Swaps in a minibinder against a Pseudomonas phosphopantetheine-binding protein

Target sequence: MSLESDIQELFIAKLGSAITSKTALTDRLTDIVSLTEIIKSIENKFDVVLSDDMVAQAKTVGSLVTMVEIERDSLGRSGPRQMDY

Starting binder: SVDERYDAIVEILERNPEAALGAAVAVYRLAEREGISDRARRKISRRLNAFIREADATQKEIIRELIRLLEELN

Predicted structure:
Amino acid sequence: MSLESDIQELFIAKLGSAITSKTALTDRLTDIVSLTEIIKSIENKFDVVLSDDMVAQAKTVGSLVTMVEIERDSLGRSGPRQMDY
Amino acid sequence: SVDERYDAIVEILERNPEAALGAAVAVYRLAEREGISDRARRKISRRLNAFIREADATQKEIIRELIRLLEELN
């Protein structure tokens, strides 16, 4: 299952409605506490820490997917990657 | 410092008002985690109230809720 689908599922679980990666966060949420909880769920599920700077710039569900991708890639780069060499 | 972290987030809000919910969450997360002094809360609230004056209705709603949440912490 894709990272995008996994994050969409966390939003669906909290909001009870379908969303897409293009959905602006404010189209479904004006609730600070709800998005805080969703972000905690994302951090726990994917074992990442989203910095305050990243969170402050999030506009869409897709923004959050991209931020998680970046953080997972950063963690994966600390050791030798499985380079085909 | 914690104050510099709050200032950095509010700068992001001022430059990217369309991401007001994200900025509000970032402030709230920081305050929930680190606590917020009365001095820091008043400073932030003054900047947030200045932001509201030119904000759209959705942004106003979000930032007013942030101010209320900060008052309720500790």

All structures and outcomes here are predictions from a structural model, plausible but never measured.

1. Problem: Are Y to V at position 28 and I to Y at position 62 predicted to weaken binding? Solution: No, it stays about level, and the starting binder remains the baseline. On binder helix 2, V28 keeps target I32 but no longer reaches V33 or T36. On helix 4, Y62 trades target T30 and I32 for T26, so these edge contacts seem adjustable.

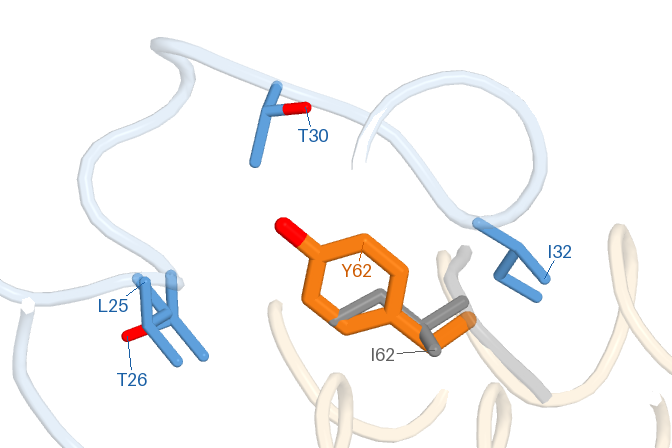
I to Y at position 62 near target T26, T30 and I32, with the old side chain gray, the new one orange and target residues blue. Only one of the repeated predictions is pictured each time, with dashes for its possible hydrogen bonds; the text counts only contacts that most of the models share.

2. Problem: Is swapping E to D at both positions 61 and 65 bad news for predicted binding? Solution: No, it is roughly neutral, and the baseline stays. The shorter helix 4 acids keep their charge but draw back from target T30 and I32, suggesting those contacts contribute little.

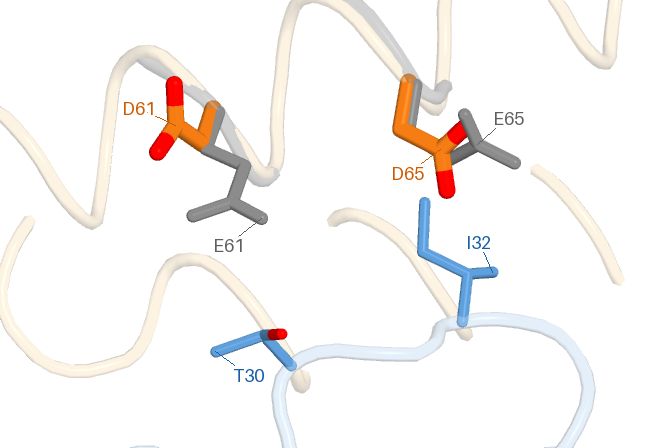
E to D at positions 61 and 65, with target T30 and I32.

3. Problem: Do G to L at position 22, T to Q at position 58 and E to L at position 65 make a weaker binder in the model? Solution: Yes, weaker, so the baseline stays. Binder L22 presses against target L25 and A58, Q58 hydrogen-bonds to the target's T26 backbone, and L65 only grazes L29 and I32. Binder L21 loses target I32, perhaps because bulk in place of glycine displaces helix 2.

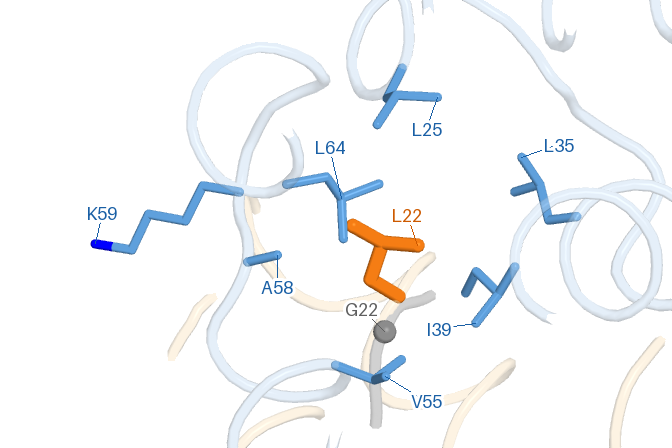
G to L at position 22, with target L25, V55 and A58.

4. Problem: Is the mutant with E to W at position 18 and L to H at position 21 expected to bind worse? Solution: Yes, worse, and it is dropped. On binder helix 2, W18 touches target K59 without the former salt bridge. H21 keeps target L25 and T26 but loses L29, I32 and L35, a greasy patch that probably suits leucine better than a polar ring.

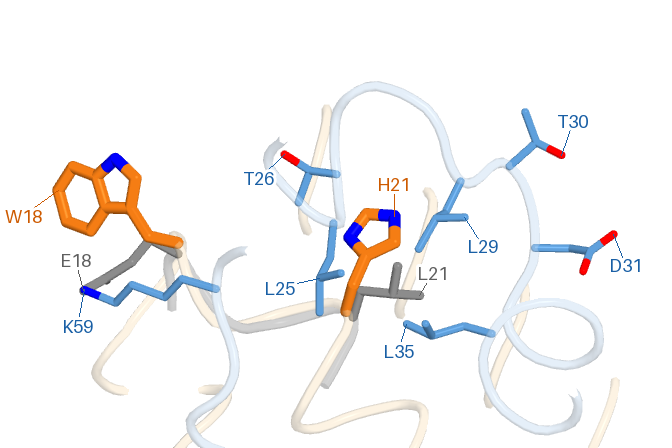
E to W at position 18 and L to H at position 21, with target L29, L35 and K59.

5. Problem: Do E to T at position 18 and V to D at position 25 spell trouble for predicted binding? Solution: Yes, it suffers badly, and the baseline stays. The model cannot place this mutant reliably. Binder V25 normally nestles among target I32, L35, T36 and V55, where burying a charge is probably costly, though the swap at 18 may contribute.

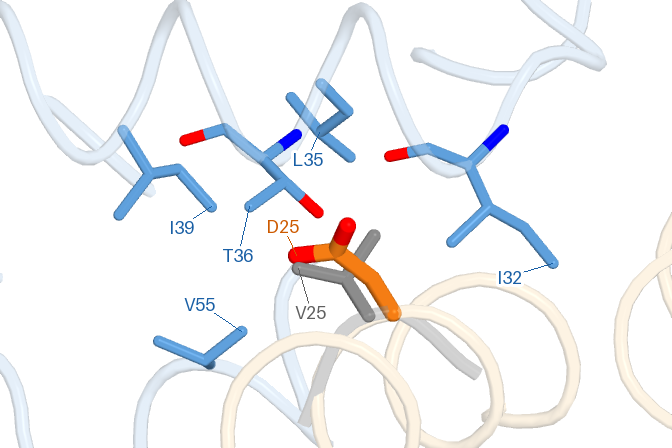
V to D at position 25, laid onto the baseline's pose beside target I32, L35, T36 and V55.

6. Problem: Do V to Y at position 25 and E to Q at position 32 give a weaker predicted binder? Solution: Yes, far weaker, so neither is kept. Binder Y25 reaches target I39 but loses I32, suggesting that the ring fits this pocket poorly. Further along helix 2, neutral Q32 also gives up the salt bridge to target K40.

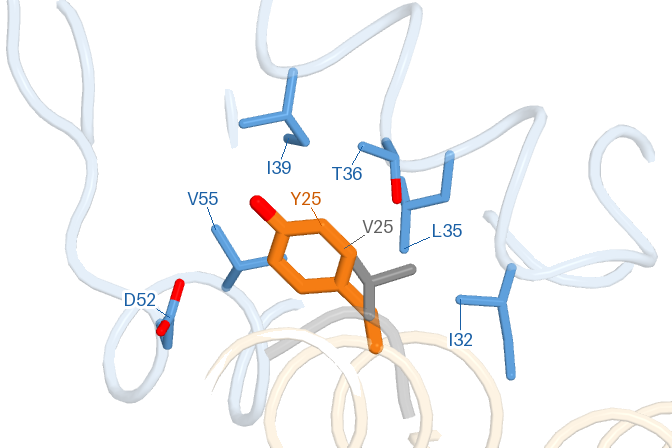
V to Y at position 25, with target I32, L35, I39 and V55.

7. Problem: Will G to P at position 22 and L to Q at position 66 worsen modelled binding? Solution: Yes, severely, and the baseline stands. No trustworthy bound arrangement emerges. Proline may distort binder helix 2 where glycine lies close to target V55, A56 and A58, while glutamine puts a polar group where binder L66 meets target I32.

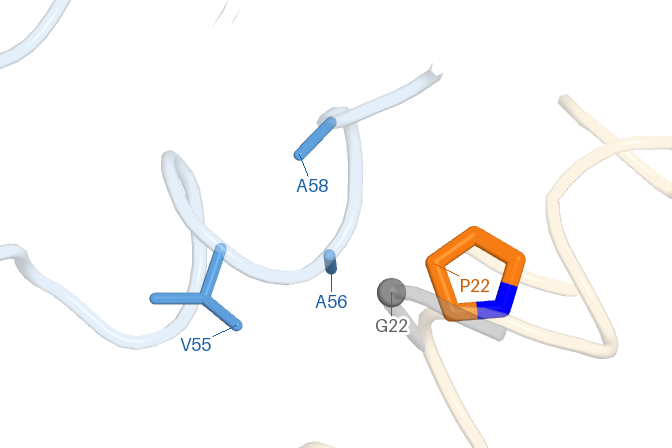
G to P at position 22, laid onto the baseline's pose near target V55, A56 and A58.

8. Problem: Are I to L at position 12 and R to Q at position 29 bad news for predicted binding? Solution: Yes, it suffers, and both are dropped. On binder helix 1, L12 trades target A56 for Q57. The likelier cost lies on helix 2, where Q29 rests against target T36, giving up arginine's salt bridge to E43 and hydrogen bond to the L50 backbone.

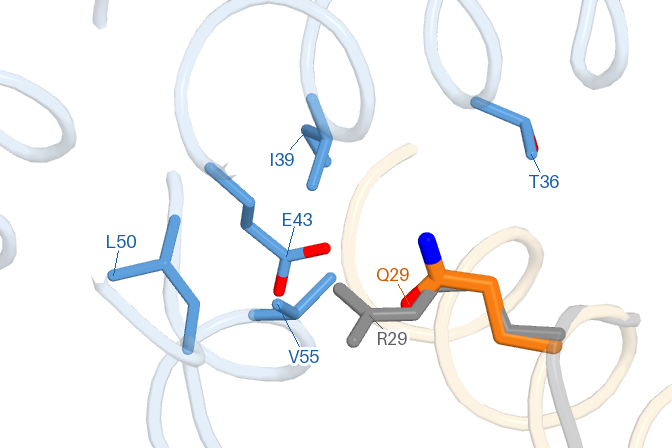
R to Q at position 29, with target T36, E43 and L50.

9. Problem: Do I to F at position 12 and A to E at position 26 weaken the binder in the model? Solution: Yes, greatly, so the baseline stays. Binder F12 loses target D53 and only brushes A56. Binder E26 brings a negative charge up to target D52 and D53, which probably repel it from a spot that accommodates alanine.

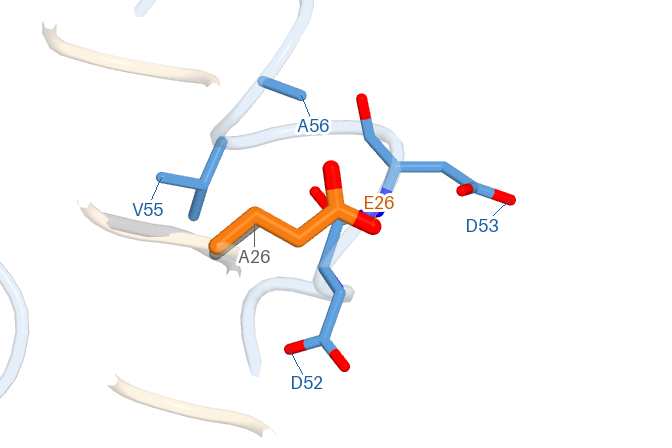
A to E at position 26, with target D52, D53 and A56.

10. Problem: Is the mutant with T to V at position 58 and E to P at position 61 expected to bind worse? Solution: No, better, and it becomes the baseline. On binder helix 4, V58 keeps threonine's contact with target T26, while P61 loses a faint touch on T30. Binder E18 even loses its salt bridge to target K59, so the contacts do not explain the gain.

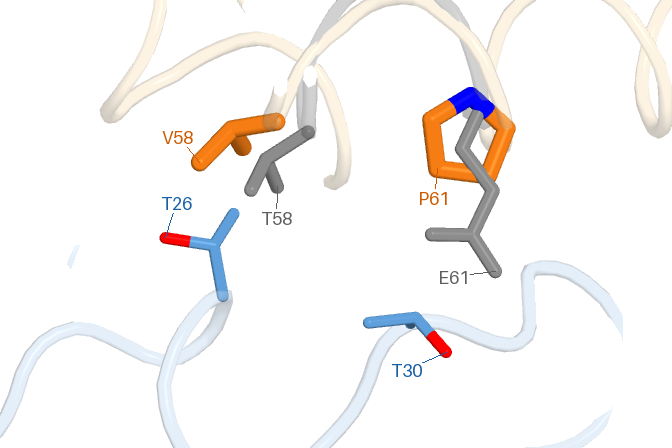
T to V at position 58 and E to P at position 61, with target T26 and T30.

11. Problem: Do I to Y at position 9, A to P at position 57 and E to H at position 65 hurt predicted binding? Solution: No, it rises, and all three enter the baseline. On binder helix 1, Y9 turns a glancing contact into packing against target D52, D53 and A56, hydrogen-bonding to D53's side chain and backbone. Binder E65 sits near the like-charged target D31 in the previous baseline, whereas H65 hydrogen-bonds to it and keeps the bond to the I32 backbone. Binder P57 makes no lasting contact. Pairing hydrogen-bond donors with target acids plausibly helps, but no swap is isolated.

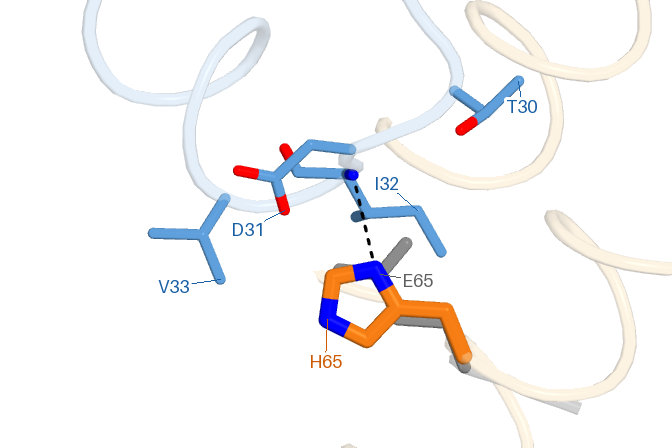
E to H at position 65, with target D31 and I32.

12. Problem: Do E to D at position 11, V to A at position 25 and I to Y at position 52 make a weaker predicted binder? Solution: Yes, weaker, and the baseline stays. Binder positions 11 and 52, on helices 1 and 3, have no stable target contact before or after. Binder A25 only skims target I32, L35, T36 and V55, probably underfilling valine's pocket.

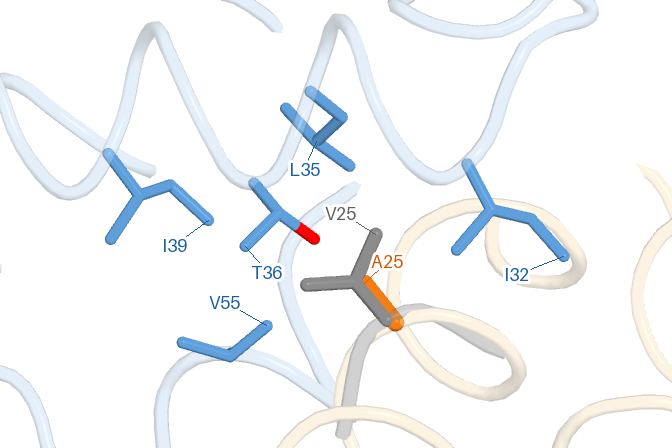
V to A at position 25, with target I32, L35, T36 and V55.

13. Problem: Will N to T at position 16, E to M at position 18 and L to H at position 69 worsen modelled binding? Solution: Yes, and all are dropped. Binder loop position 16 still grazes target K59, while M18 keeps K59 but loses target A24. On binder helix 4, H69 still meets target I32 and V33, though its polar ring may suit them less than leucine does.

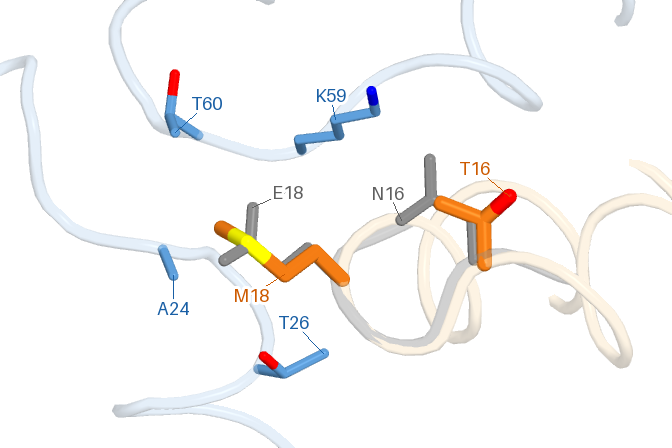
N to T at position 16 and E to M at position 18, with target A24 and K59.

14. Problem: Are I to Y at position 52 and P to V at position 61 bad news for predicted binding? Solution: No, good news: it rises, giving a new baseline. Binder Y52 stays clear of the target, V61 touches target T30 more lightly than proline does, and H65 loses its hydrogen bond to target D31. The contacts offer no explanation, so the benefit may lie within the binder's fold.

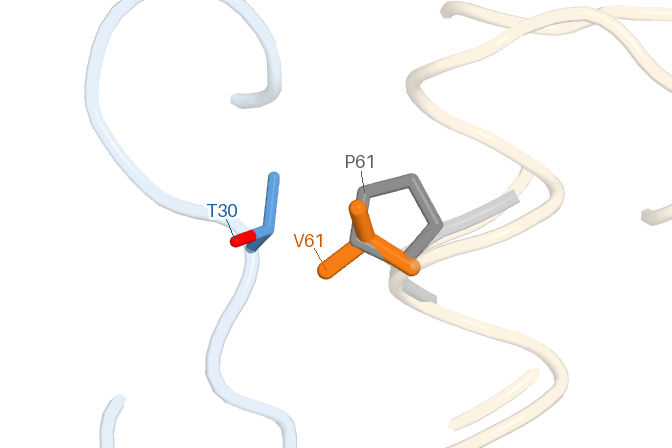
P to V at position 61, with target T30.

15. Problem: Do N to Q at position 16, R to W at position 29 and R to L at position 33 weaken the binder in the model? Solution: Yes, sharply, so the baseline holds. Binder W29 lies against target T36, I39, E43 and V55, but forfeits the salt bridges to E43 and D52 and the bond to the L50 backbone. Binder L33 loses its bridge to target D52, and Q16 slips away from K59. Nonpolar bulk seems a poor substitute for positive charge here.

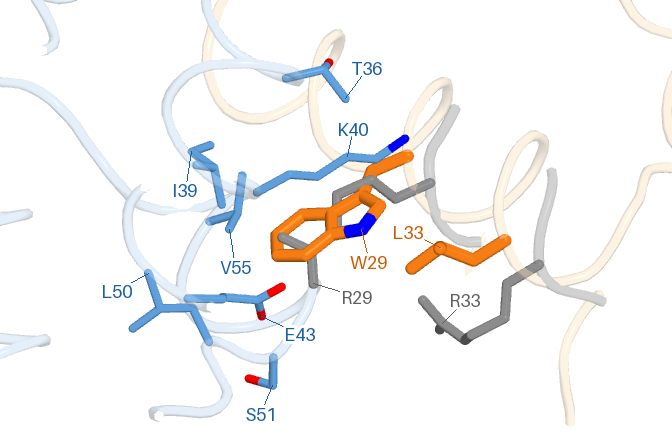
R to W at position 29 and R to L at position 33, with target I39, E43 and L50.

16. Problem: Is the mutant with Y to K at position 9, L to T at position 21 and A to N at position 26 expected to bind worse? Solution: Yes, far worse, and it is dropped. Binder K9 forms a salt bridge with target D52 but abandons tyrosine's packing and hydrogen bonds, while binder R5 and R33 lose their bridges to D52. Binder T21 only brushes the hydrophobic patch that leucine covers. Binder N26 hydrogen-bonds to the target's D52 backbone, apparently too little compensation.

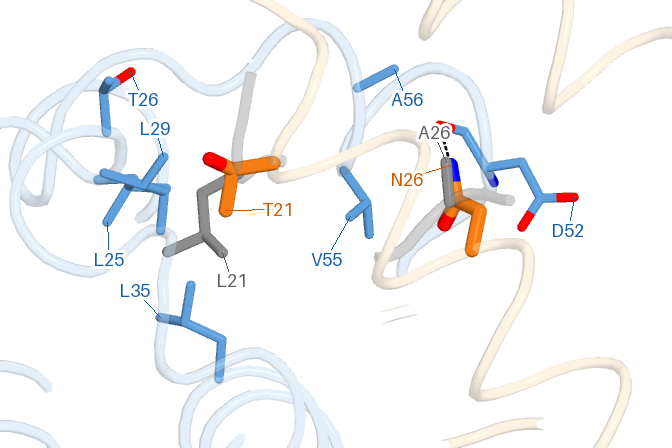
L to T at position 21 and A to N at position 26, with target L29, L35 and D52.

The best design is mutant 14, predicted to bind far better than the start. It carries Y9, Y52, P57, V58, V61 and H65.

Final binder: SVDERYDAYVEILERNPEAALGAAVAVYRLAEREGISDRARRKISRRLNAFYREADPVQKVIIRHLIRLLEELN

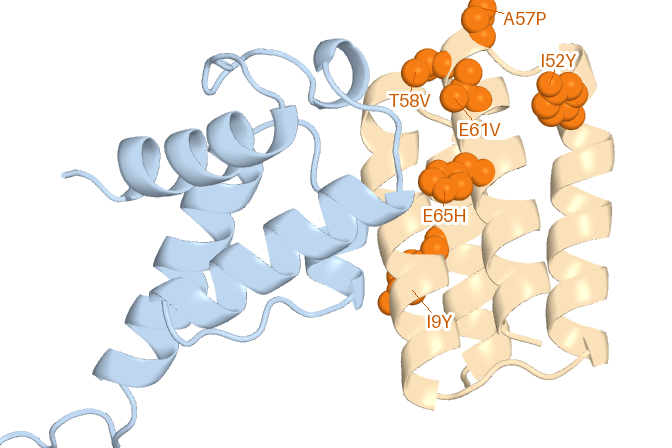
The final complex, with the target pale blue, the binder pale orange and side chains that differ from the start as orange spheres.

The predictions favor a binder whose helix 2 covers the target's hydrophobic patch around L29, I32, L35 and V55, with leucine at 21, valine at 25 and small residues at 22 and 26. From helix 4, binder L66 and L69 add nonpolar cover for target I32, and H65 bonds to its backbone. The target's acidic side favors arginine at binder position 29 for E43 and D52, supported by R5 and R33, and a tyrosine at 9 that packs and hydrogen-bonds at D53.

Since swaps always come in groups, the cautions are inferences: avoid charged, oversized or undersized residues at binder position 25, polar ones at 21, leucine or proline at 22, an acid at 26, and losing the arginine at 29.